The target was a putative zinc ribbon domain-containing protein from Bacteroidota.

Target sequence: MKPENFCQSCSMPLDNPEMLGTEKDGSKSNEYCKYCYQNGAFINPNMTLKEMTSVVINQMEKMHIDSKTIDMAVSSLPHLKRWSMKSASL

Starting minibinder sequence: GEEEERKAEARSRELYERLKKDPDSPEVRAEIDQFAEEETKYLKELVKKGEITEEDKFYLLLRYFGNFFLFLYFHDNFQ

The predicted pose of the binder on its target:
């Protein structure tokens, strides 16, 4: 059962509206979660994909999440808009 | 099943509210860790039985534990 929307920065499912980030005008983002994106900007704008990957691994390992789930989370990150759209537009 | 998903979501919400009130509580953090180990074990058994896929397990674990990953990361690194 795959959710339709994921945070395009950290891969968190966006099924719950309370987890959505905010645009500069206060409206809800439909692409990013509130931990990554507020007021139209990334909270950590200088974070690299490698740094985000390390965060995901470390947080999931600390909670004893299985290695297959960790691998899937890590594999999802390069395809997200934040990390794959660097050279496209904007 | 359905009942186990309802229980997991309720447990996740309850623990997240307690974590927000006392982010450094060793007791709450230990309960979250135990919950994650238990849920991961249960979902692995469902995958083994063919009742859910590895992808289903991944999405369920993110649904239940994503808030904890992000909250604790920011609390512990940005104080």
């Amino acid at each position: 059962m795959k959710p339709e929307n994921f945070c395009q920065s950290c891969s968190m499912p966006l099924d719950n509206p309370e987890m959505l980030g905010t645009e500069k005008d206060g409206s809800k983002s439909n692409e990013y979660c509130k931990y990554c994106y507020q007021n139209g900007a990334f909270i950590n704008p200088n974070m690299t994909l490698k740094e985000m990957t390390s965060v995901v691994i470390n947080q999931m390992e600390k909670m004893h999440i299985d290695s297959k789930t960790i691998d899937m989370a890590v594999s999802s990150l390069p395809h997200l808009k934040r990390w794959s759209m660097k050279s496209a537009s904007l | 099943g359905e009942e186990e998903e309802r229980k997991a979501e309720a447990r996740s919400r309850e623990l997240y509210e307690r974590l927000k009130k006392d982010p450094d509580s060793p007791e709450v953090r230990a309960e979250i860790d135990q919950f994650a180990e238990e849920e991961t074990k249960y979902l692995k058994e469902l995958v083994k039985k063919g009742e859910i896929t590895e992808e289903d397990k991944f999405y369920l674990l993110l649904r239940y534990f994503g808030n904890f990953f992000l909250f604790l990361y920011f609390h512990d690194n940005f104080q």

All structures and binding effects described here came from computation rather than experiment.

The first variant carried F65→L and F71→L in the binder's third helix, and ranked about level with the starting design. L65 lay against target I65, whereas the phenylalanine had rested on M63, and position 71 only grazed target Y35 with either side chain. Neither ring appeared essential, and the starting design was kept.

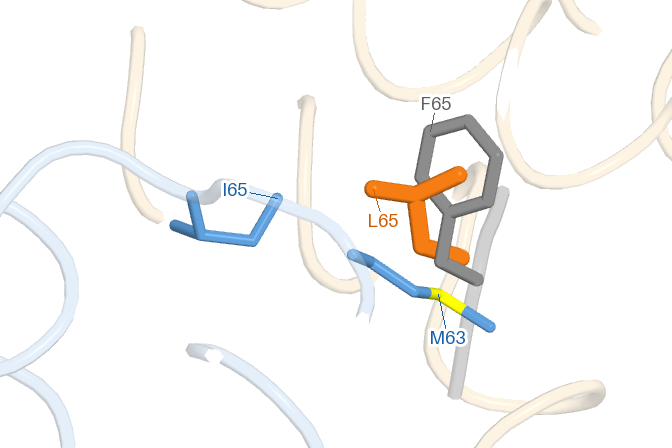
F65→L is shown near target M63 and I65, with the old side chain gray, the new one orange and target residues blue. Each close-up shows one of several predicted models, with close polar atoms joined by dashes; a bond that most other predictions lack is treated as absent in the text.

With T40→R in helix 2 and L62→R in helix 3, predicted affinity fell sharply. T40 had rested against target D66, and L62 against target P13. The variant could not be placed reliably on the target, so its contacts were unknown. A charge at the nonpolar P13 contact was a plausible cause, though neither mutation was tested alone.

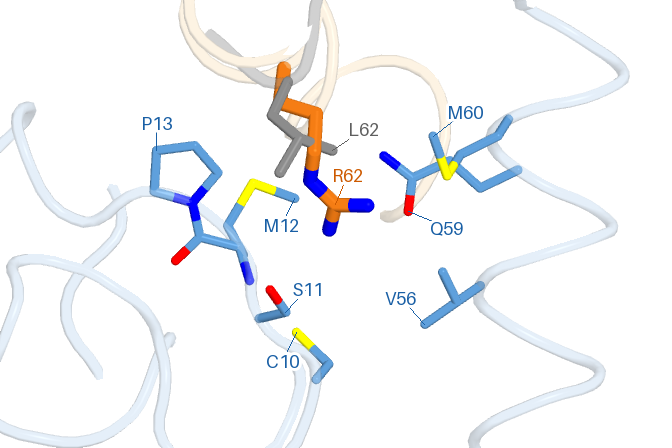
L62→R is shown with target residues including S11, M12, P13 and M60.

The variant combining E37→S in helix 2 with K57→E in helix 3 also ranked far lower. E37 had hydrogen-bonded to target H64, while K57 had formed a salt bridge with target D66 and a hydrogen bond with T69. No dependable complex emerged, but reversing the charge at 57 may have turned attraction to D66 into repulsion.

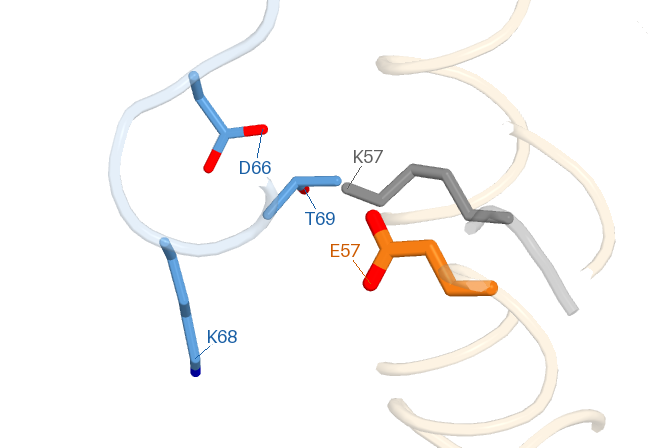
K57→E is shown with target D66, K68 and T69.

Y73→P and F78→A, near the end of helix 3, left the modelled interaction essentially unchanged. Proline kept the tyrosine's contacts with target V55 and Q59, and alanine gave up only a glancing contact with target N44. Proline usually disturbs a helix, but perhaps cost little so near the terminus. Neither mutation was retained.

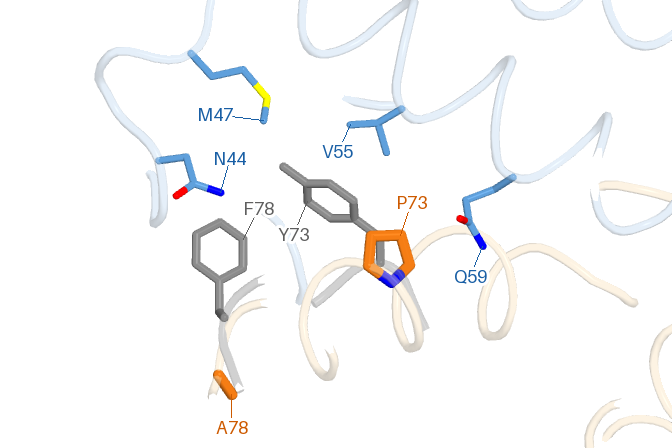
Y73→P and F78→A are shown with target N44, M47, V55 and Q59.

A variant with K57→Q and F58→M was predicted to bind more weakly than the starting design. Glutamine lost the salt bridge to target D66 and scarcely reached T69. Methionine still covered target M72 and A73, as the phenylalanine had, and added T69. The missing lysine interactions therefore seemed the likelier cause.

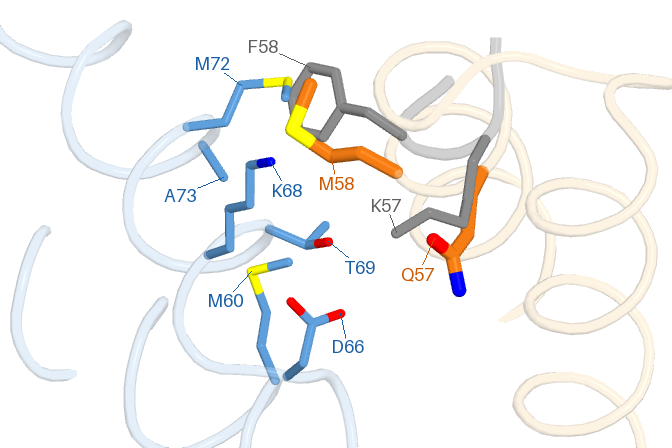
K57→Q and F58→M are shown with target residues including D66, T69, M72 and A73.

When L61→E and L62→A were made together in helix 3, the modelled interaction became much weaker. L61 had sat against target I65 and T69, and L62 against target P13. The new binding geometry was uncertain, but charging one position and shortening the next probably removed useful hydrophobic surface.

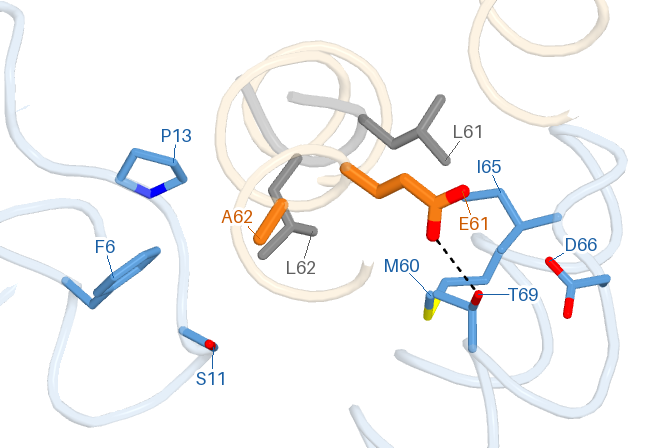
L61→E and L62→A are shown with target residues including P13, I65, D66 and T69.

Predicted affinity held steady with R63→Y and L70→F, both in helix 3. Tyrosine exchanged the arginine's salt bridge to target D15 for packing against P13 and D15, which may have compensated. F70 met the same target residues as the leucine, C10, M12 and Y35, suggesting room for a larger nonpolar group. The pair was not carried forward.

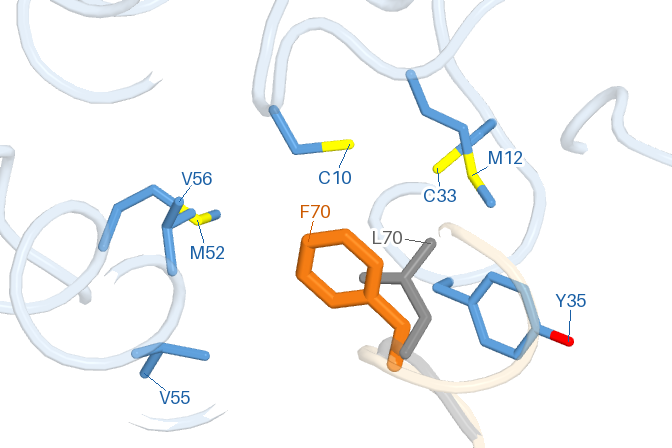
L70→F is shown with target residues including C10, M12 and Y35.

The variant bearing I32→S in helix 2 and F69→E in helix 3 ranked lower. Serine hardly reached target M63, on which the isoleucine had leaned. E69 stayed beside target Q59, M60 and M63, but lost the phenylalanine's contact with I65 and its backbone hydrogen bond to Q59. Both mutations put polar groups on a largely nonpolar patch, so either could have contributed.

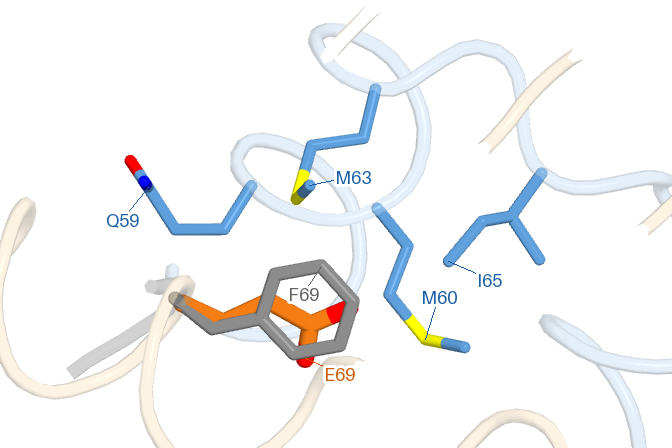
F69→E is shown with target Q59, M60, M63 and I65.

N67→P and L70→M, in helix 3, made no appreciable difference to the ranking. Position 67 still touched target M12 and M19, and position 70 still touched target C10, M12 and Y35. The new side chains appeared to be equivalent replacements, and the starting sequence remained the best design so far.

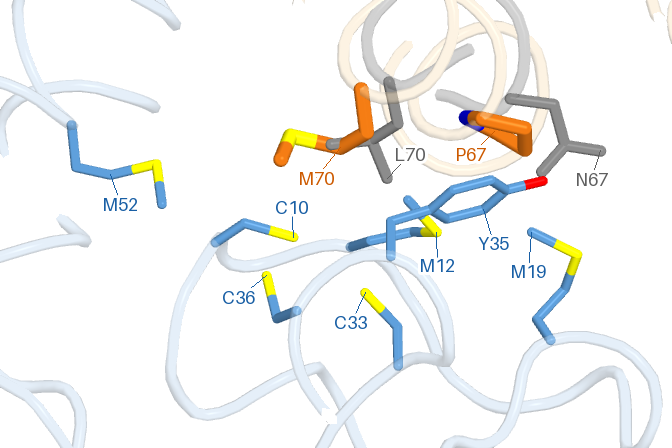
N67→P and L70→M are shown with target residues including C10, M12, M19 and Y35.

With G66→M and N67→P together, predicted affinity rose. Glycine had only brushed target M12, whereas methionine reached C10, M12 and V56. P67 lay against target M12 and Y35, where the asparagine had met M12 and M19, and binder F65 and F68 eased away from target M63. Since N67→P had already appeared in a neutral pair, the methionine filling vacant space was the likelier explanation, although it was not tested alone. Both mutations entered the best design so far.

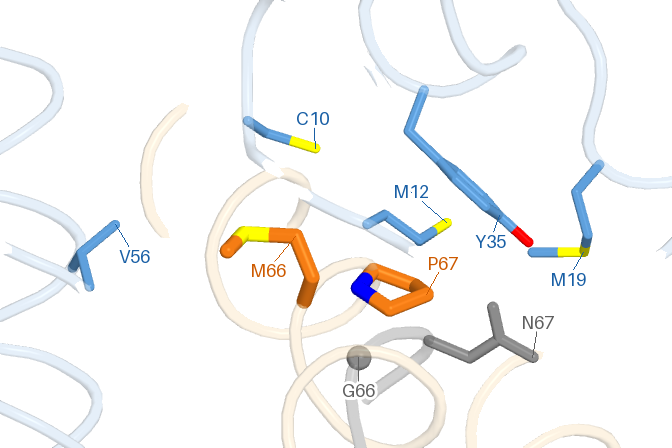
G66→M and N67→P are shown with target C10, M12, M19, Y35 and V56.

On that background, a variant with E54→T and L61→E in helix 3 was predicted to bind far more weakly. Threonine still touched target K68 but could not preserve the salt bridge to it. At 61, a leucine resting on target T69 gave way to a carboxylate close to target D66. Lost attraction and new repulsion may both have mattered, and both variants containing L61→E had now ranked far lower.

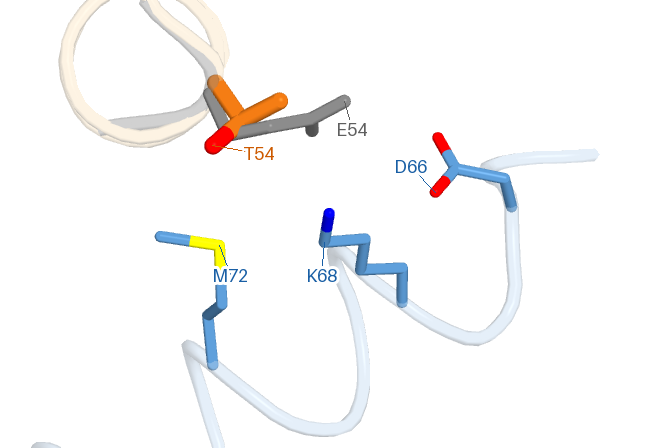
E54→T is shown with target D66, K68 and M72.

K44→R in helix 2 and F65→V in helix 3 weakened the modelled interaction. Arginine met target D66 as the lysine had. F65 had only skimmed target M63 and I65, and valine skimmed I65 alone. Binder I32 also lost its contact with target M63, but these small shifts did not clearly explain the result.

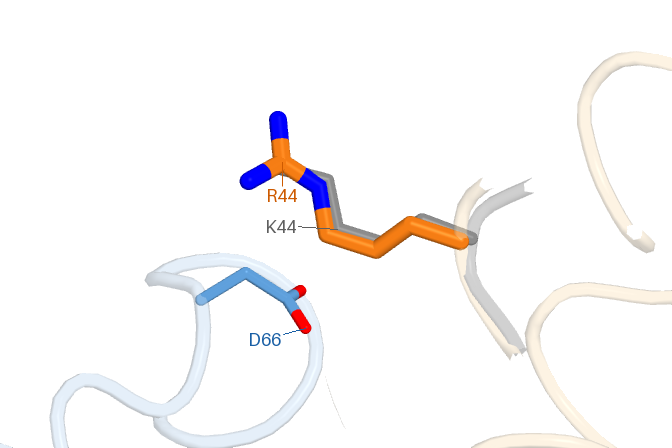
K44→R is shown with target D66.

The helix 3 pair E55→D and P67→H ranked alongside the best design so far and was not adopted. Aspartate kept the contact with target M72 but not K2, and histidine kept target Y35 but not M12. Elsewhere, binder R13 gained a salt bridge to target E18 while approaching the like-charged K34, effects that may have offset each other.

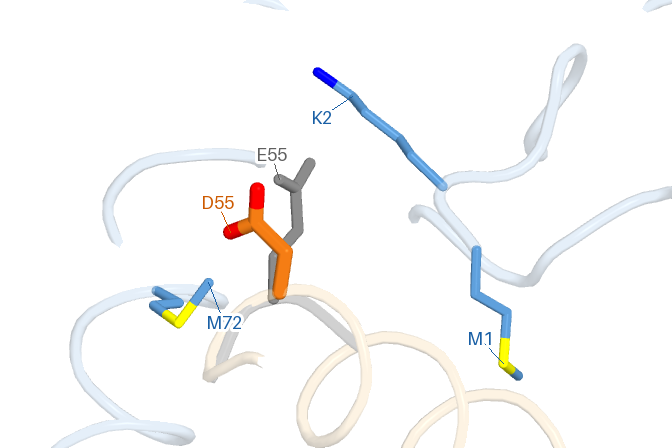
E55→D is shown with target M1, K2 and M72.

After A36→E in helix 2 and F68→Q in helix 3, predicted affinity fell steeply. The small alanine had fitted against target M63, and glutamate now brought a charge against both M63 and I65. Glutamine lost the phenylalanine's faint contact with M63. Binder M66 and P67 also parted from target C10 and Y35, respectively. A carboxylate crowding a hydrophobic patch was a reasonable, though unproven, explanation.

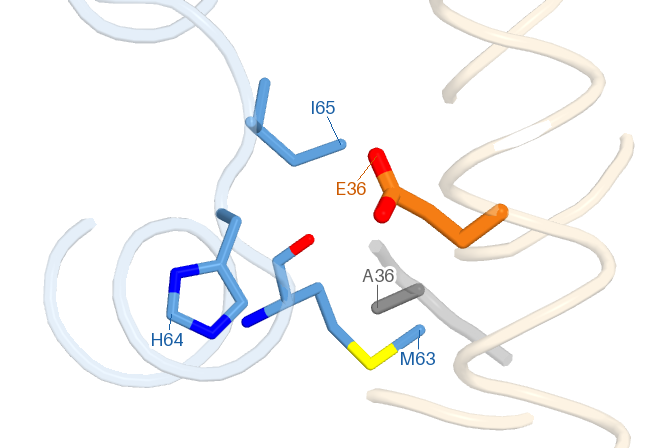
A36→E is shown with target M63, H64 and I65.

A variant with E54→Q and F58→H ranked lower than the best design so far. Glutamine traded the salt bridge to target K68 for a hydrogen bond to T69. Histidine remained on target M72 and A73, though its more polar ring may have suited them less well. Helix 2 also loosened, with binder I32 leaving target M63 and binder T40 and K44 leaving target D66.

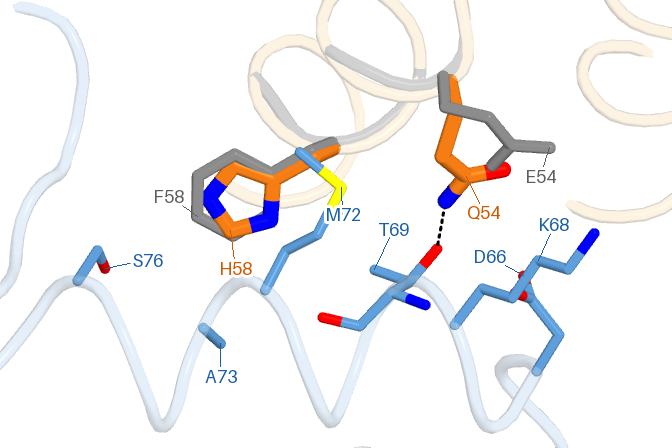
E54→Q and F58→H are shown with target residues including K68, T69, M72 and A73.

D33→E in helix 2, combined with L70→M, gave a variant predicted to bind much more tightly. Aspartate had hardly reached target K62 and M63, while the longer glutamate settled against M63. Methionine kept the leucine's contacts with target C10 and Y35 and met M12 in place of M52. Binder Y16 also gained target M19, and binder L61 regained target I65. L70→M had earlier been part of a neutral pair, so the gain might have come from E33, from M70 working with M66, or from both. This variant became the best design so far.

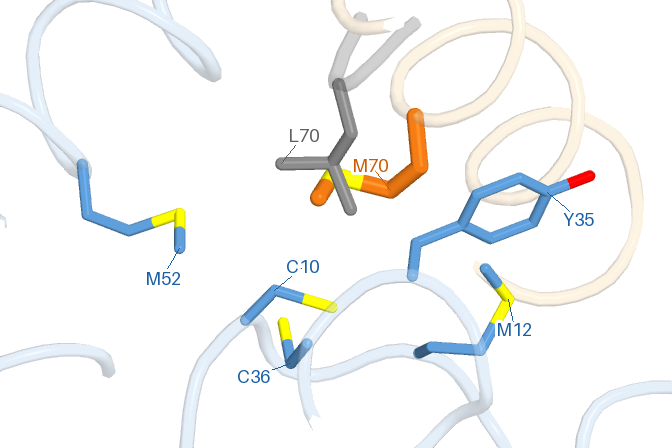
L70→M is shown with target C10, M12, Y35, C36 and M52.

Introducing E33→A and L61→Y into that design made the modelled interaction weaker. Alanine lost the glutamate's contact with target M63. Tyrosine occupied the leucine's place on target I65 and T69, but binder T40 and K44 drew away from target D66. Either the shorter reach at 33 or the added bulk at 61 could have been responsible.

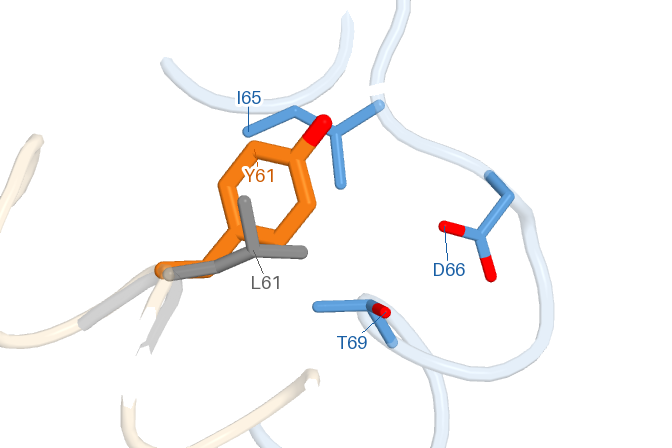
L61→Y is shown with target I65, D66 and T69.

With L62→I and F69→H, predicted affinity fell. Isoleucine retained target P13 and added F6, and histidine kept the phenylalanine's partners, target Q59, M60 and M63. However, binder E33 lost target M63, and binder M66 lost target S11. A polar ring among methionines, or a β-branched residue within the helix, may have fitted less well.

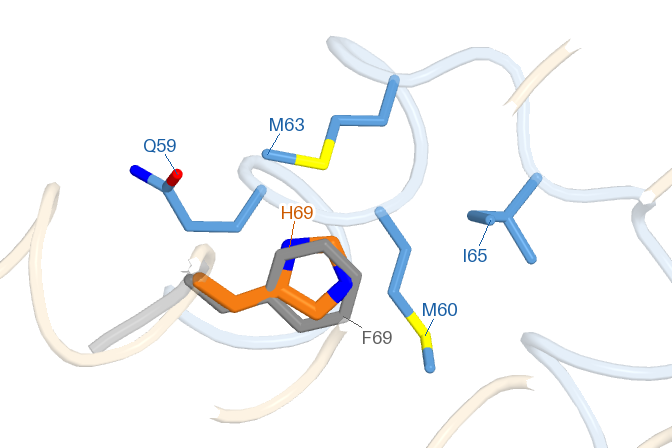
F69→H is shown with target Q59, M60, M63 and I65.

E37→R and R63→K left the ranking about where it was. R37 hydrogen-bonded to target H64, which the glutamate had only grazed in this background, and K63 preserved the salt bridge to target D15. The added hydrogen bond brought no evident net benefit, and neither mutation was kept.

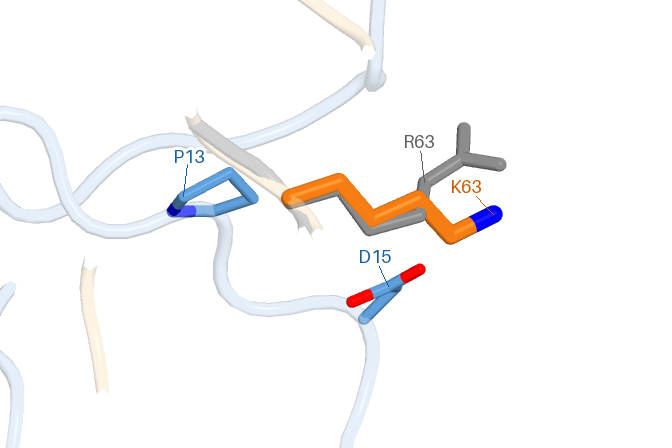
R63→K is shown with target P13 and D15.

The best design overall carried D33→E, G66→M, N67→P and L70→M. It ranked far higher than the starting design, and its interface was predicted with confidence.

Final sequence: GEEEERKAEARSRELYERLKKDPDSPEVRAEIEQFAEEETKYLKELVKKGEITEEDKFYLLLRYFMPFFMFLYFHDNFQ

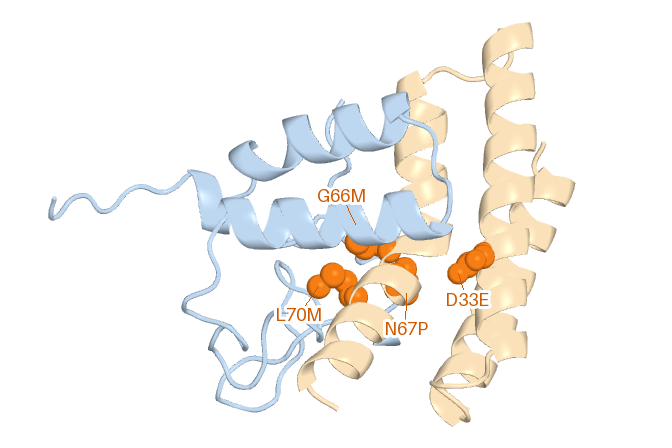
The final complex is shown with the target pale blue, the binder pale orange and the side chains that differ from the start as orange spheres.

The predictions favored a binder that presented a broad nonpolar face along helix 3, although the pairing of mutations left each position's role an inference. Methionines at binder 66 and 70, with P67 between them, covered the target's C10 to M12 segment and Y35. Leucines at binder 61 and 62 suited target I65 and P13, respectively. Phenylalanine was favored at binder 58, against target M72 and A73, and at binder 69, against target M60 and M63. From helix 2, the nonpolar I32, the long E33 and the small A36 also met target M63.

Among charged contacts, the predictions favored keeping binder K57 opposite target D66 and binder E54 opposite target K68. Binder positions 37, 55, 63, 67, 71, 73 and 78 each accepted a substitution with little predicted effect. The changes to avoid were those seen in lower-ranking variants: acidic residues at binder 57 or 61 near target D66, a charge at 36 or 62, and more polar side chains in place of the binder's hydrophobic contacts at 32, 58 and 69.